# Redesigning a minibinder against carbon monoxide dehydrogenase subunit G

The target, subunit G from Sulfobacillus or one domain of it: MKITETGNFTVSASPDKVLALVKDPDFLGRTLPDSKGYRVTGPDSCTVDMRVGVSHIKGVMPTTLKIQPQESGEPLVIKVGAQGLGSRVDMALQFHFQPSKGGTTIDWTSDASVSGVLASVGAGLLRPLAKRNFDAIVLAIQDAIEAAI

The starting minibinder: MFNLLKYFAKLDIAIIIVEDMVKKGNKEEAKKYIEELKKDDDFKDDDDMYKLLLSIEEKYSKKQ

In silico complex, binder last:
């Protein structure tokens, strides 16, 4: 099952500064929803254990974020992989940075692949949840970039 | 923040637990667990999550 979302936003920082922030695995780890298990695991990676409780039962969904190798002029790609008890989620977040008056316009694409038991509920029910949460992620990233200026 | 992975984790766990209860013949326990989930704040207070829970209920509790 595949879920794709796109959008854009503008920040008041230069493209070089925005790129430096988004390529920092520590920035990514503290900007995304953090269960207390987020760890930087290399110059281009971090992990987080998504700990949740459902009624009296507790579980964890291990999650890895990896910044992909990038040639000059190419978009930045961040791959997110999460492994549940019966499902797997793989996301590719793609960012295009364009200079704009007073800052940078960021065009983003999110391409998520969902497999296993979570996929069995169907894309028609998952897509509205995903869309709303991607909008929230965009706002969180925008706010974090503006706070760092 | 980035609640999507939290929500996916909750759904993943709920499906696995309900499926396991049904496979073991514990259908009344599965129904009771689903009713407990309907009271969980993330399912109760989020329309998309509640619709997903009802879909789980229909898929695993629809045996007649």
């Amino acid at each position: 099952m595949k879920i794709t979302e796109t959008g854009n936003f503008t920040v008041s920082a230069s493209p070089d500064k925005v790129l430096a922030l988004v390529k920092d695995p520590d920035f990514l780890g503290r900007t995304l929803p953090d269960s207390k298990g987020y760890r930087v695991t290399g110059p281009d990676s971090c992990t987080v254990d998504m700990r949740v409780g459902v009624s009296h039962i507790k579980g964890v969904m291990p999650t890895t974020l990896k910044i992909q190798p990038q040639e000059s002029g190419e978009p930045l790609v961040i791959k997110v992989g999460a492994q549940g008890l019966g499902s797997r989620v793989d996301m590719a977040l793609q960012f295009h940075f364009q200079p704009s008056k007073g800052g940078t316009t960021i065009d983003w694409t999110s391409d998520a692949s969902v497999s296993g038991v979570l996929a069995s509920v169907g894309a028609g029910l998952l897509r509205p949840l995903a869309k709303r949460n991607f909008d929230a992620i965009v706002l969180a990233i925008q706010d974090a970039i503006e706070a760092a200026i | 923040m980035f609640n999507l992975l939290k929500y996916f984790a909750k759904l993943d766990i709920a499906i696995i637990i309900v499926e396991d209860m049904v496979k073991k013949g514990n259908k009344e326990e599965a129904k009771k667990y689903i009713e407990e989930l309907k009271k969980d704040d993330d399912f109760k207070d989020d329309d998309d999550m509640y619709k997903l829970l009802l879909s789980i209920e229909e898929k695993y509790s629809k045996k007649q």

The site was largely hydrophobic, formed by target strands carrying V52, V54 and V89 and helices carrying V117, L118 and L129. The target's D34, S55, S87 and R132 offered polar partners. The binder laid its first helix along this surface, flanked by its second and fourth. All structures and binding outcomes here were computed, not measured.

## Round 1

The substitutions were K to F at position 6, Y to F at 7 and E to D at 36. K6 had touched target V52, Y7 had met target L129 and N133, and E36 had hydrogen-bonded to target S55.

With these made, recognition of the target was predicted to deteriorate. Both phenylalanines kept the old contacts, but the shorter D36 lost its hydrogen bond. No single cause could be isolated.

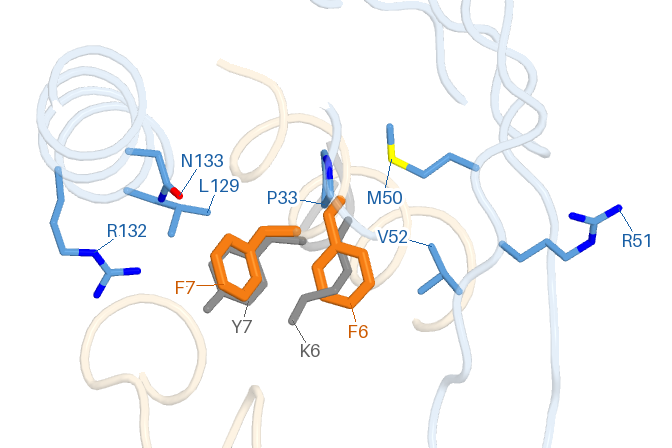
Y to F at 7 and K to F at 6 near target V52, L129 and N133, with old side chains gray, new ones orange and target residues blue. The close-ups each come from a single predicted structure, whose polar contacts are dashed; the text follows the consensus of the predictions, so the two can differ.

## Round 2

Next came N to T at position 3, K to R at 10 and Y to F at 33. N3 had grazed target N133. K10 had rested on target V52 and V54 and hydrogen-bonded to the G53 backbone, while Y33 had bonded to the V54 backbone.

Modeled binding appeared about the same. R10 and F33 both lost their hydrogen bonds, suggesting that neither bond was essential.

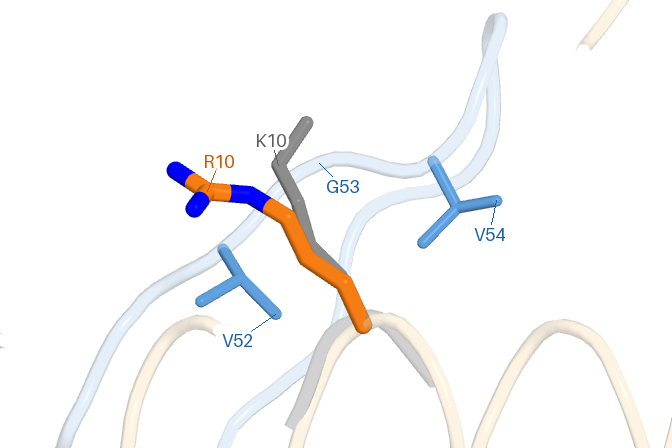
K to R at 10, with target V52, G53 and V54.

## Round 3

This round made D to V at position 12, L to E at 37 and D to F at 48. D12 had hydrogen-bonded to the target's L85–S87 stretch, L37 had touched target V54, and D48 had formed a salt bridge with target R132.

There was reason to expect far weaker binding, and no reliable pose emerged. Removing the polar pairings or putting charge beside a valine could each have been responsible.

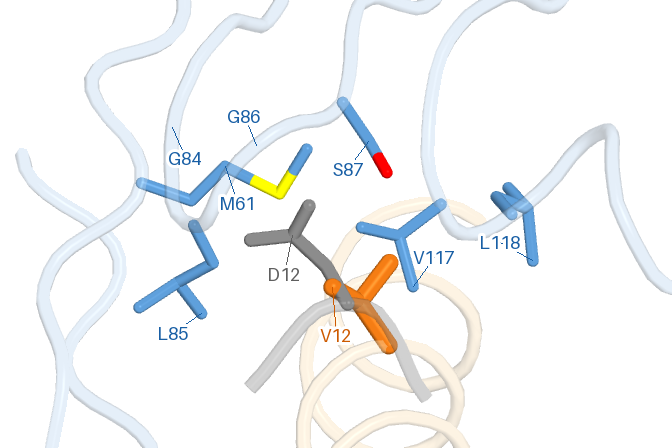
D to V at 12, with target L85, G86 and S87.

## Round 4

The substitutions were I to S at position 17, Y to F at 33 and E to D at 36. I17 had touched target I57, while Y33 and E36 had hydrogen-bonded to target V54 and S55, respectively.

Recognition was predicted to continue much as before. Both bonds disappeared and S17 only skimmed target I57, so this edge seemed forgiving. That shifted suspicion in round 1 toward the phenylalanines.

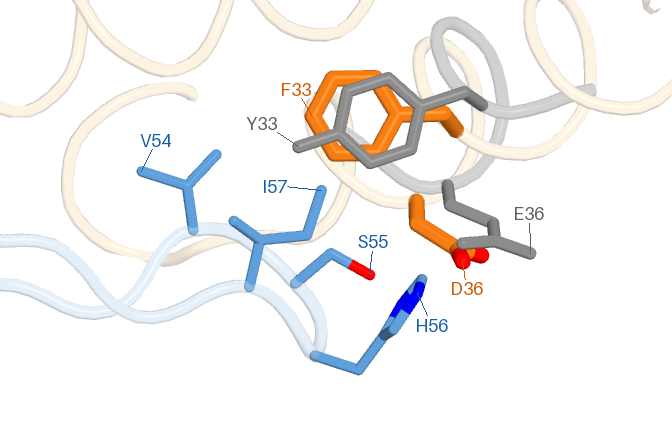
Y to F at 33 and E to D at 36, with target V54 through I57.

## Round 5

This round combined N to Y at position 3, I to T at 13, F to G at 43 and S to K at 55. I13 had lain against target V54 and G59; the other three had touched the target only lightly.

In the model, binding was greatly impaired. Y3 reached target P33 and I137, but T13 left target V54, and binder L4 lost target L129. Poorer hydrophobic packing was a plausible cause, and glycine may have destabilized the binder's third helix.

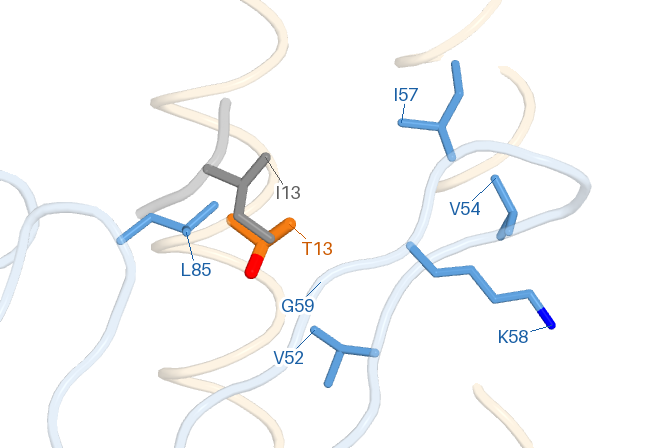
I to T at 13, with target V54, G59 and L85.

## Round 6

The substitutions were M to F at position 1, F to L at 2, D to E at 12 and A to G at 14. M1 and F2 had touched target L32, D12 had bonded to target L85–S87, and A14 had brushed target V54.

Much weaker binding was expected, with no dependable placement of the binder. Glutamate may have been too long for position 12, although the other substitutions could also have contributed.

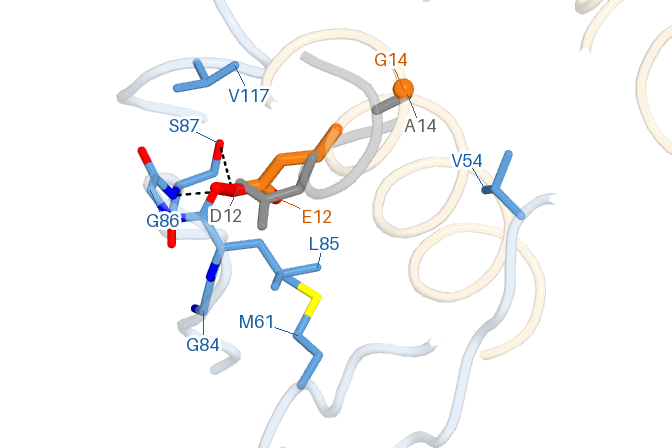
D to E at 12 and A to G at 14, with target V54 and L85 through S87.

## Round 7

Next came K to Q at position 10, D to S at 12, Y to F at 33 and L to I at 52. K10, D12 and Y33 had hydrogen-bonded to target G53, L85–S87 and V54, respectively. L52 had met target V121, L125 and L126.

With these made, recognition was predicted to improve, and the variant became the running best. Q10 kept the bond to target G53, and S12 kept one to target S87. F33 made only light contact, and I52 retained target V121 and L125. Neutral side chains may have been cheaper to bury than charged ones while still hydrogen-bonding, but the gain belonged to the set.

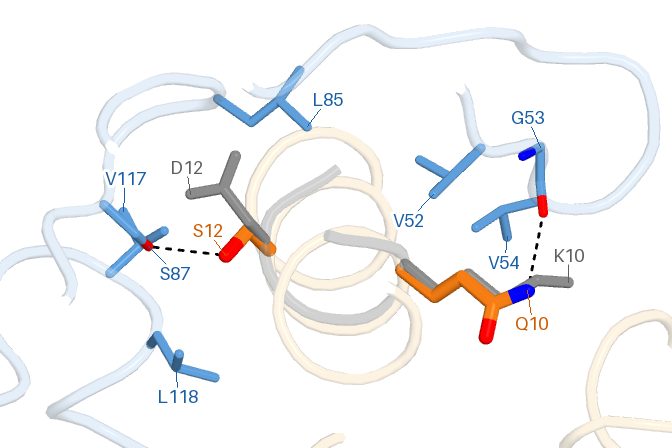
D to S at 12 and K to Q at 10, with target G53, V54, L85 and S87.

## Round 8

The substitutions were M to S at position 1, K to A at 6 and I to V at 17. M1 had lain against target T31–P33 and I137, K6 against target V52, and I17 against target I57.

The model suggested enhanced binding, making this the running best. S1 hydrogen-bonded to target D34, A6 made only glancing contacts, and V17 kept target I57. Binder F2 gained target M91 and a backbone-to-backbone hydrogen bond with target L32. A smaller first residue may have let F2 settle in, though no variant tested this alone.

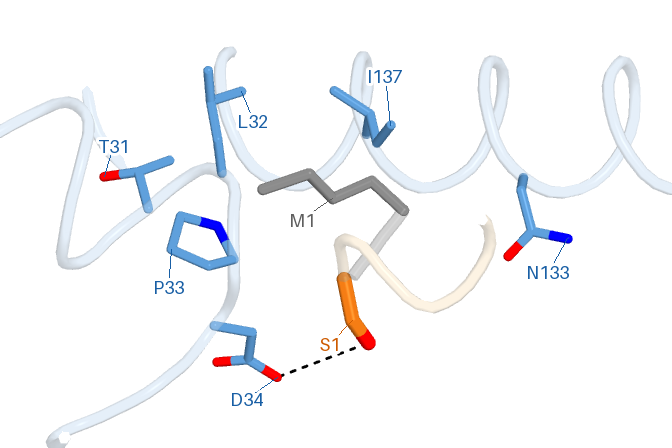
M to S at 1, with target L32, P33, D34 and I137.

## Round 9

This round made Y to K at position 7, L to I at 11 and K to L at 31. Y7 had touched target L129 and N133, L11 had touched target L118, and K31 had lacked a steady partner.

Binding was expected to be neither stronger nor weaker. K7 and I11 kept the old contacts. Lysine's hydrocarbon stem apparently stood in for the ring, despite bringing positive charge near target R132.

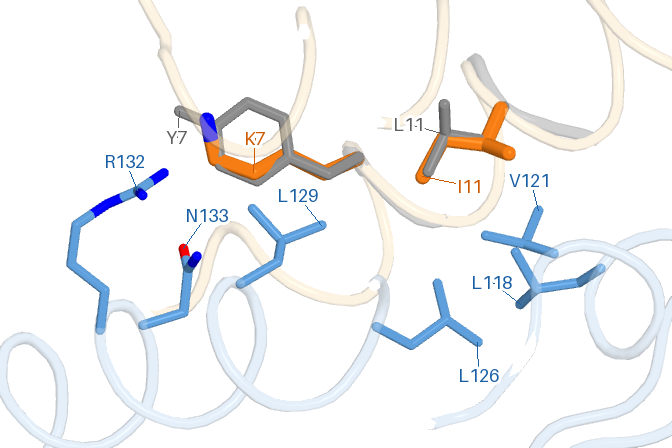
Y to K at 7 and L to I at 11, with target L118, L129, R132 and N133.

## Round 10

The substitutions were I to V at position 16, E to R at 19 and D to E at 47. I16 had met target L85 and V117, E19 had grazed target V117, and D47 had made no lasting contact.

Recognition was predicted to deteriorate sharply. V16 lost target L85, and the distant binder F2 lost its hold on target L32. The local contacts did not explain so large a fall.

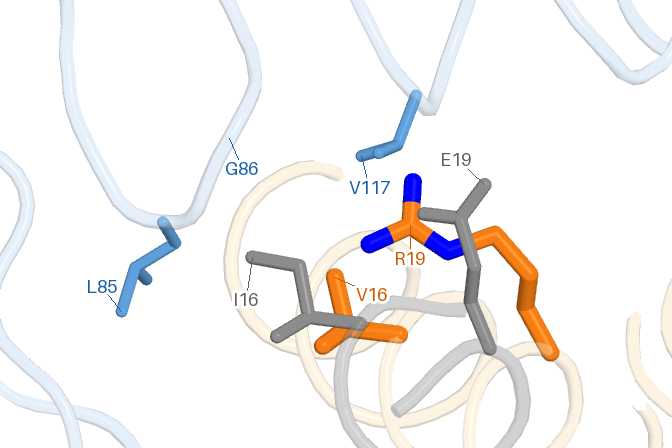
I to V at 16 and E to R at 19, with target L85, G86 and V117.

## Round 11

This round combined L to F at position 4, E to H at 36, M to R at 49 and I to F at 52. On the target, L4 had nestled among L129, A130, N133 and F134, E36 had bonded to S55, M49 had touched L129, and I52 had met V121 and L125.

Modeled binding appeared severely impaired. H36 kept its bond, but F4 lost target L129 and F134, F52 lost target L125, and R49 sat near target R132. Excess bulk and charge repulsion were both plausible causes.

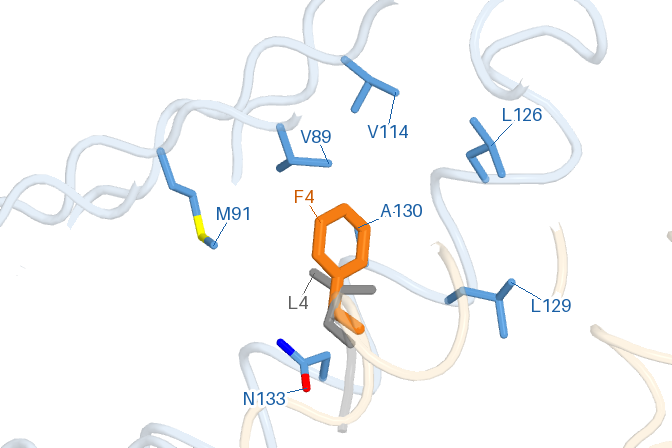
L to F at 4, with target M91, L129, A130 and N133.

## Round 12

The substitutions were F to D at position 2, F to Y at 33, L to E at 37 and F to L at 43. F2 had sat among target L32, P33, V80, M91 and I137. F33 had touched target I57, L37 had rested on target V54, and F43 had brushed it.

There was reason to expect far weaker binding, with no credible pose. Acidic side chains probably suited neither hydrophobic spot, and glutamate at 37 had also featured in round 3.

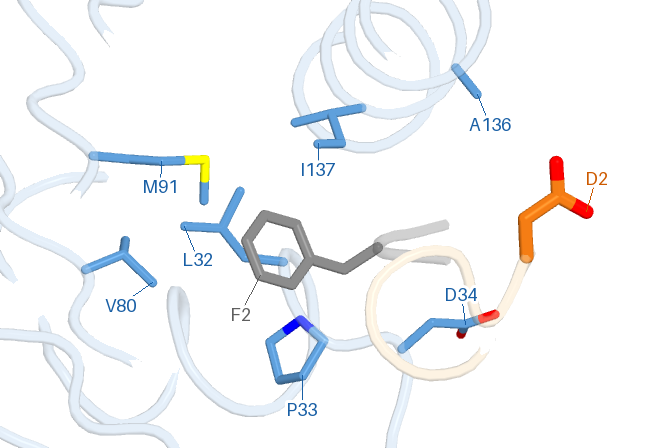
F to D at 2, overlaid on the running best's pose, with target L32, V80, M91 and I137.

## Round 13

Next came F to M at position 2, A to V at 6, Y to K at 7 and I to V at 16. F2 had occupied the pocket by target L32, A6 had skimmed target V52, and Y7 and I16 had touched target L129 and L85, among others.

Recognition was predicted to remain about the same. M2 made only faint contacts, V6 leaned on target V52, K7 stayed on target L129, and V16 lost target L85. The ring at position 2 was apparently dispensable in this combination.

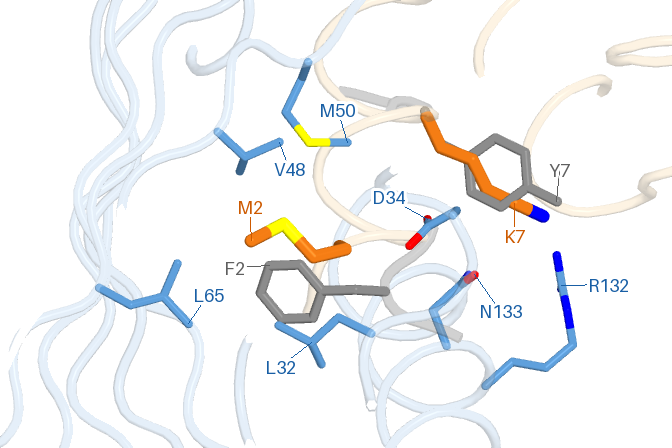
F to M at 2 and Y to K at 7, with target L32, D34, R132 and N133.

## Round 14

The substitutions were F to M at position 2, Q to M at 10, S to T at 12 and S to K at 61. F2 had filled its pocket, Q10 and S12 had hydrogen-bonded to target G53 and S87, and S61 had lacked a steady partner.

In the model, binding was impaired. M2 left the pocket, M10 lost the bond to target G53, and T12 kept the one to target S87. Since M2 and the loss of that G53 bond had each been tolerated before, their combination or threonine's extra methyl may have mattered.

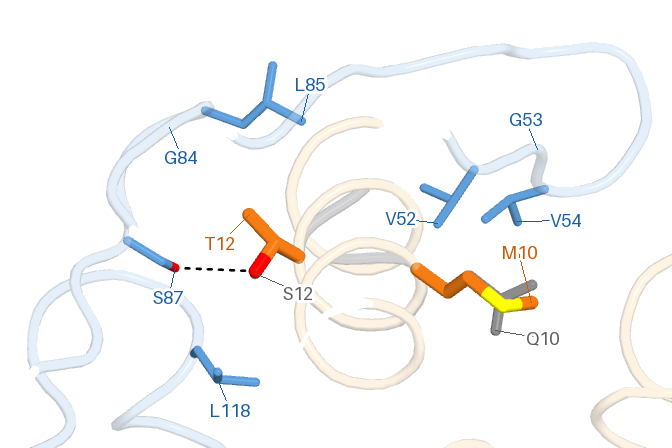
S to T at 12 and Q to M at 10, with target G53, V54, L85 and S87.

## Round 15

This round made Y to K at position 7, I to V at 16 and D to E at 47. Y7 had met target L129 and N133, I16 had met target L85 and V117, and D47 had held no steady contact.

Binding was expected to be essentially unchanged. K7 kept its contacts, V16 again lost target L85, and E47 formed a salt bridge with target R132. With V16 and E47 tolerated here, arginine at 19 became the likeliest cause of round 10's decline.

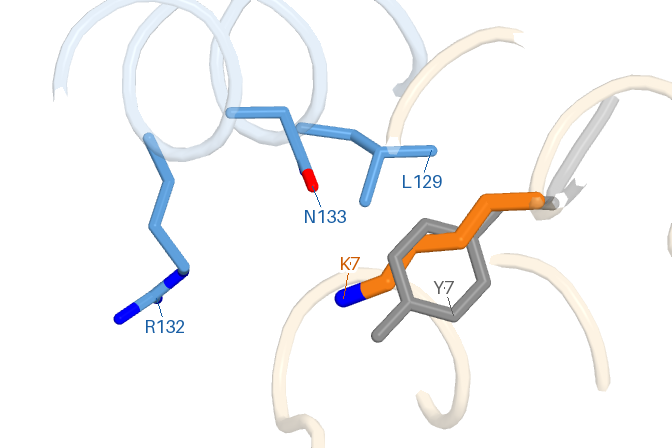
Y to K at 7, with target L129, R132 and N133.

## Round 16

The substitutions were S to T at position 1, F to Y at 43 and D to M at 46. S1 had hydrogen-bonded to target D34, F43 had grazed target V54, and D46 had formed a salt bridge with target R132.

Recognition was predicted to deteriorate greatly, and no trustworthy pose was found. Losing the salt bridge was one possible reason. Disturbing the binder's fold was another, since every replacement of F43 had accompanied a large decline.

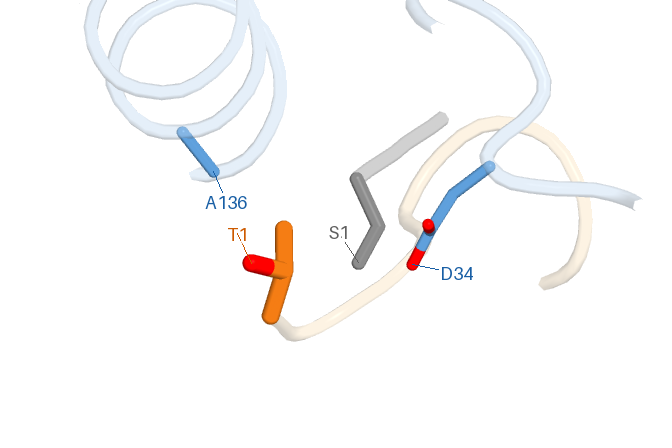
S to T at 1, overlaid on the running best's pose, with target D34 and A136.

## What the target wants from a binder

The overall best came from round 8 and included round 7's substitutions. It had a confidently modeled interface and was predicted to bind far better than the start.

Its sequence: SFNLLAYFAQLSIAIIVVEDMVKKGNKEEAKKFIEELKKDDDFKDDDDMYKILLSIEEKYSKKQ

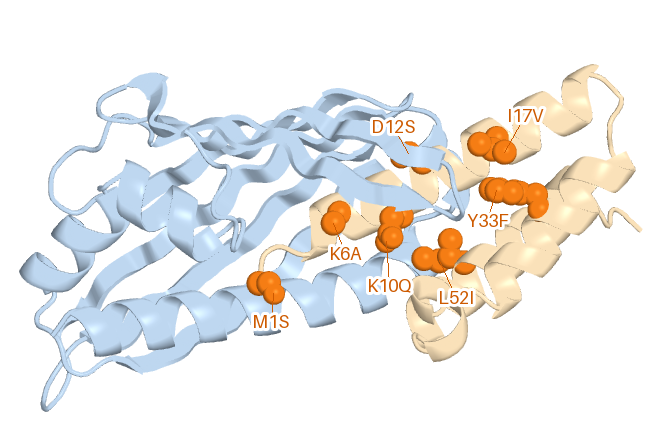
The final complex, with the target pale blue, the binder pale orange and side chains that differ from the start as orange spheres.

The predictions favored a hydrophobic first helix, with binder L4, L5, F8, L11 and I13 covering the target's nonpolar surface, supported by L37, M49 and I52. At the binder's tip they favored S1 beside target D34 and F2 in the neighboring pocket, though methionine at 2 was sometimes tolerated. They also favored neutral hydrogen-bonding side chains, Q10 toward target G53 and a small S12 toward target S87, with acidic D46 and D48 facing target R132. Binder positions 7, 16, 17 and 33 allowed some variation.

The predictions argued against acids at binder positions 2 and 37, large rings at 4, 6 and 52, anything bulkier than serine at 12 other than the original aspartate, arginine at 19 or 49, and replacing F43. Because substitutions always came in groups, each of these preferences remained an inference.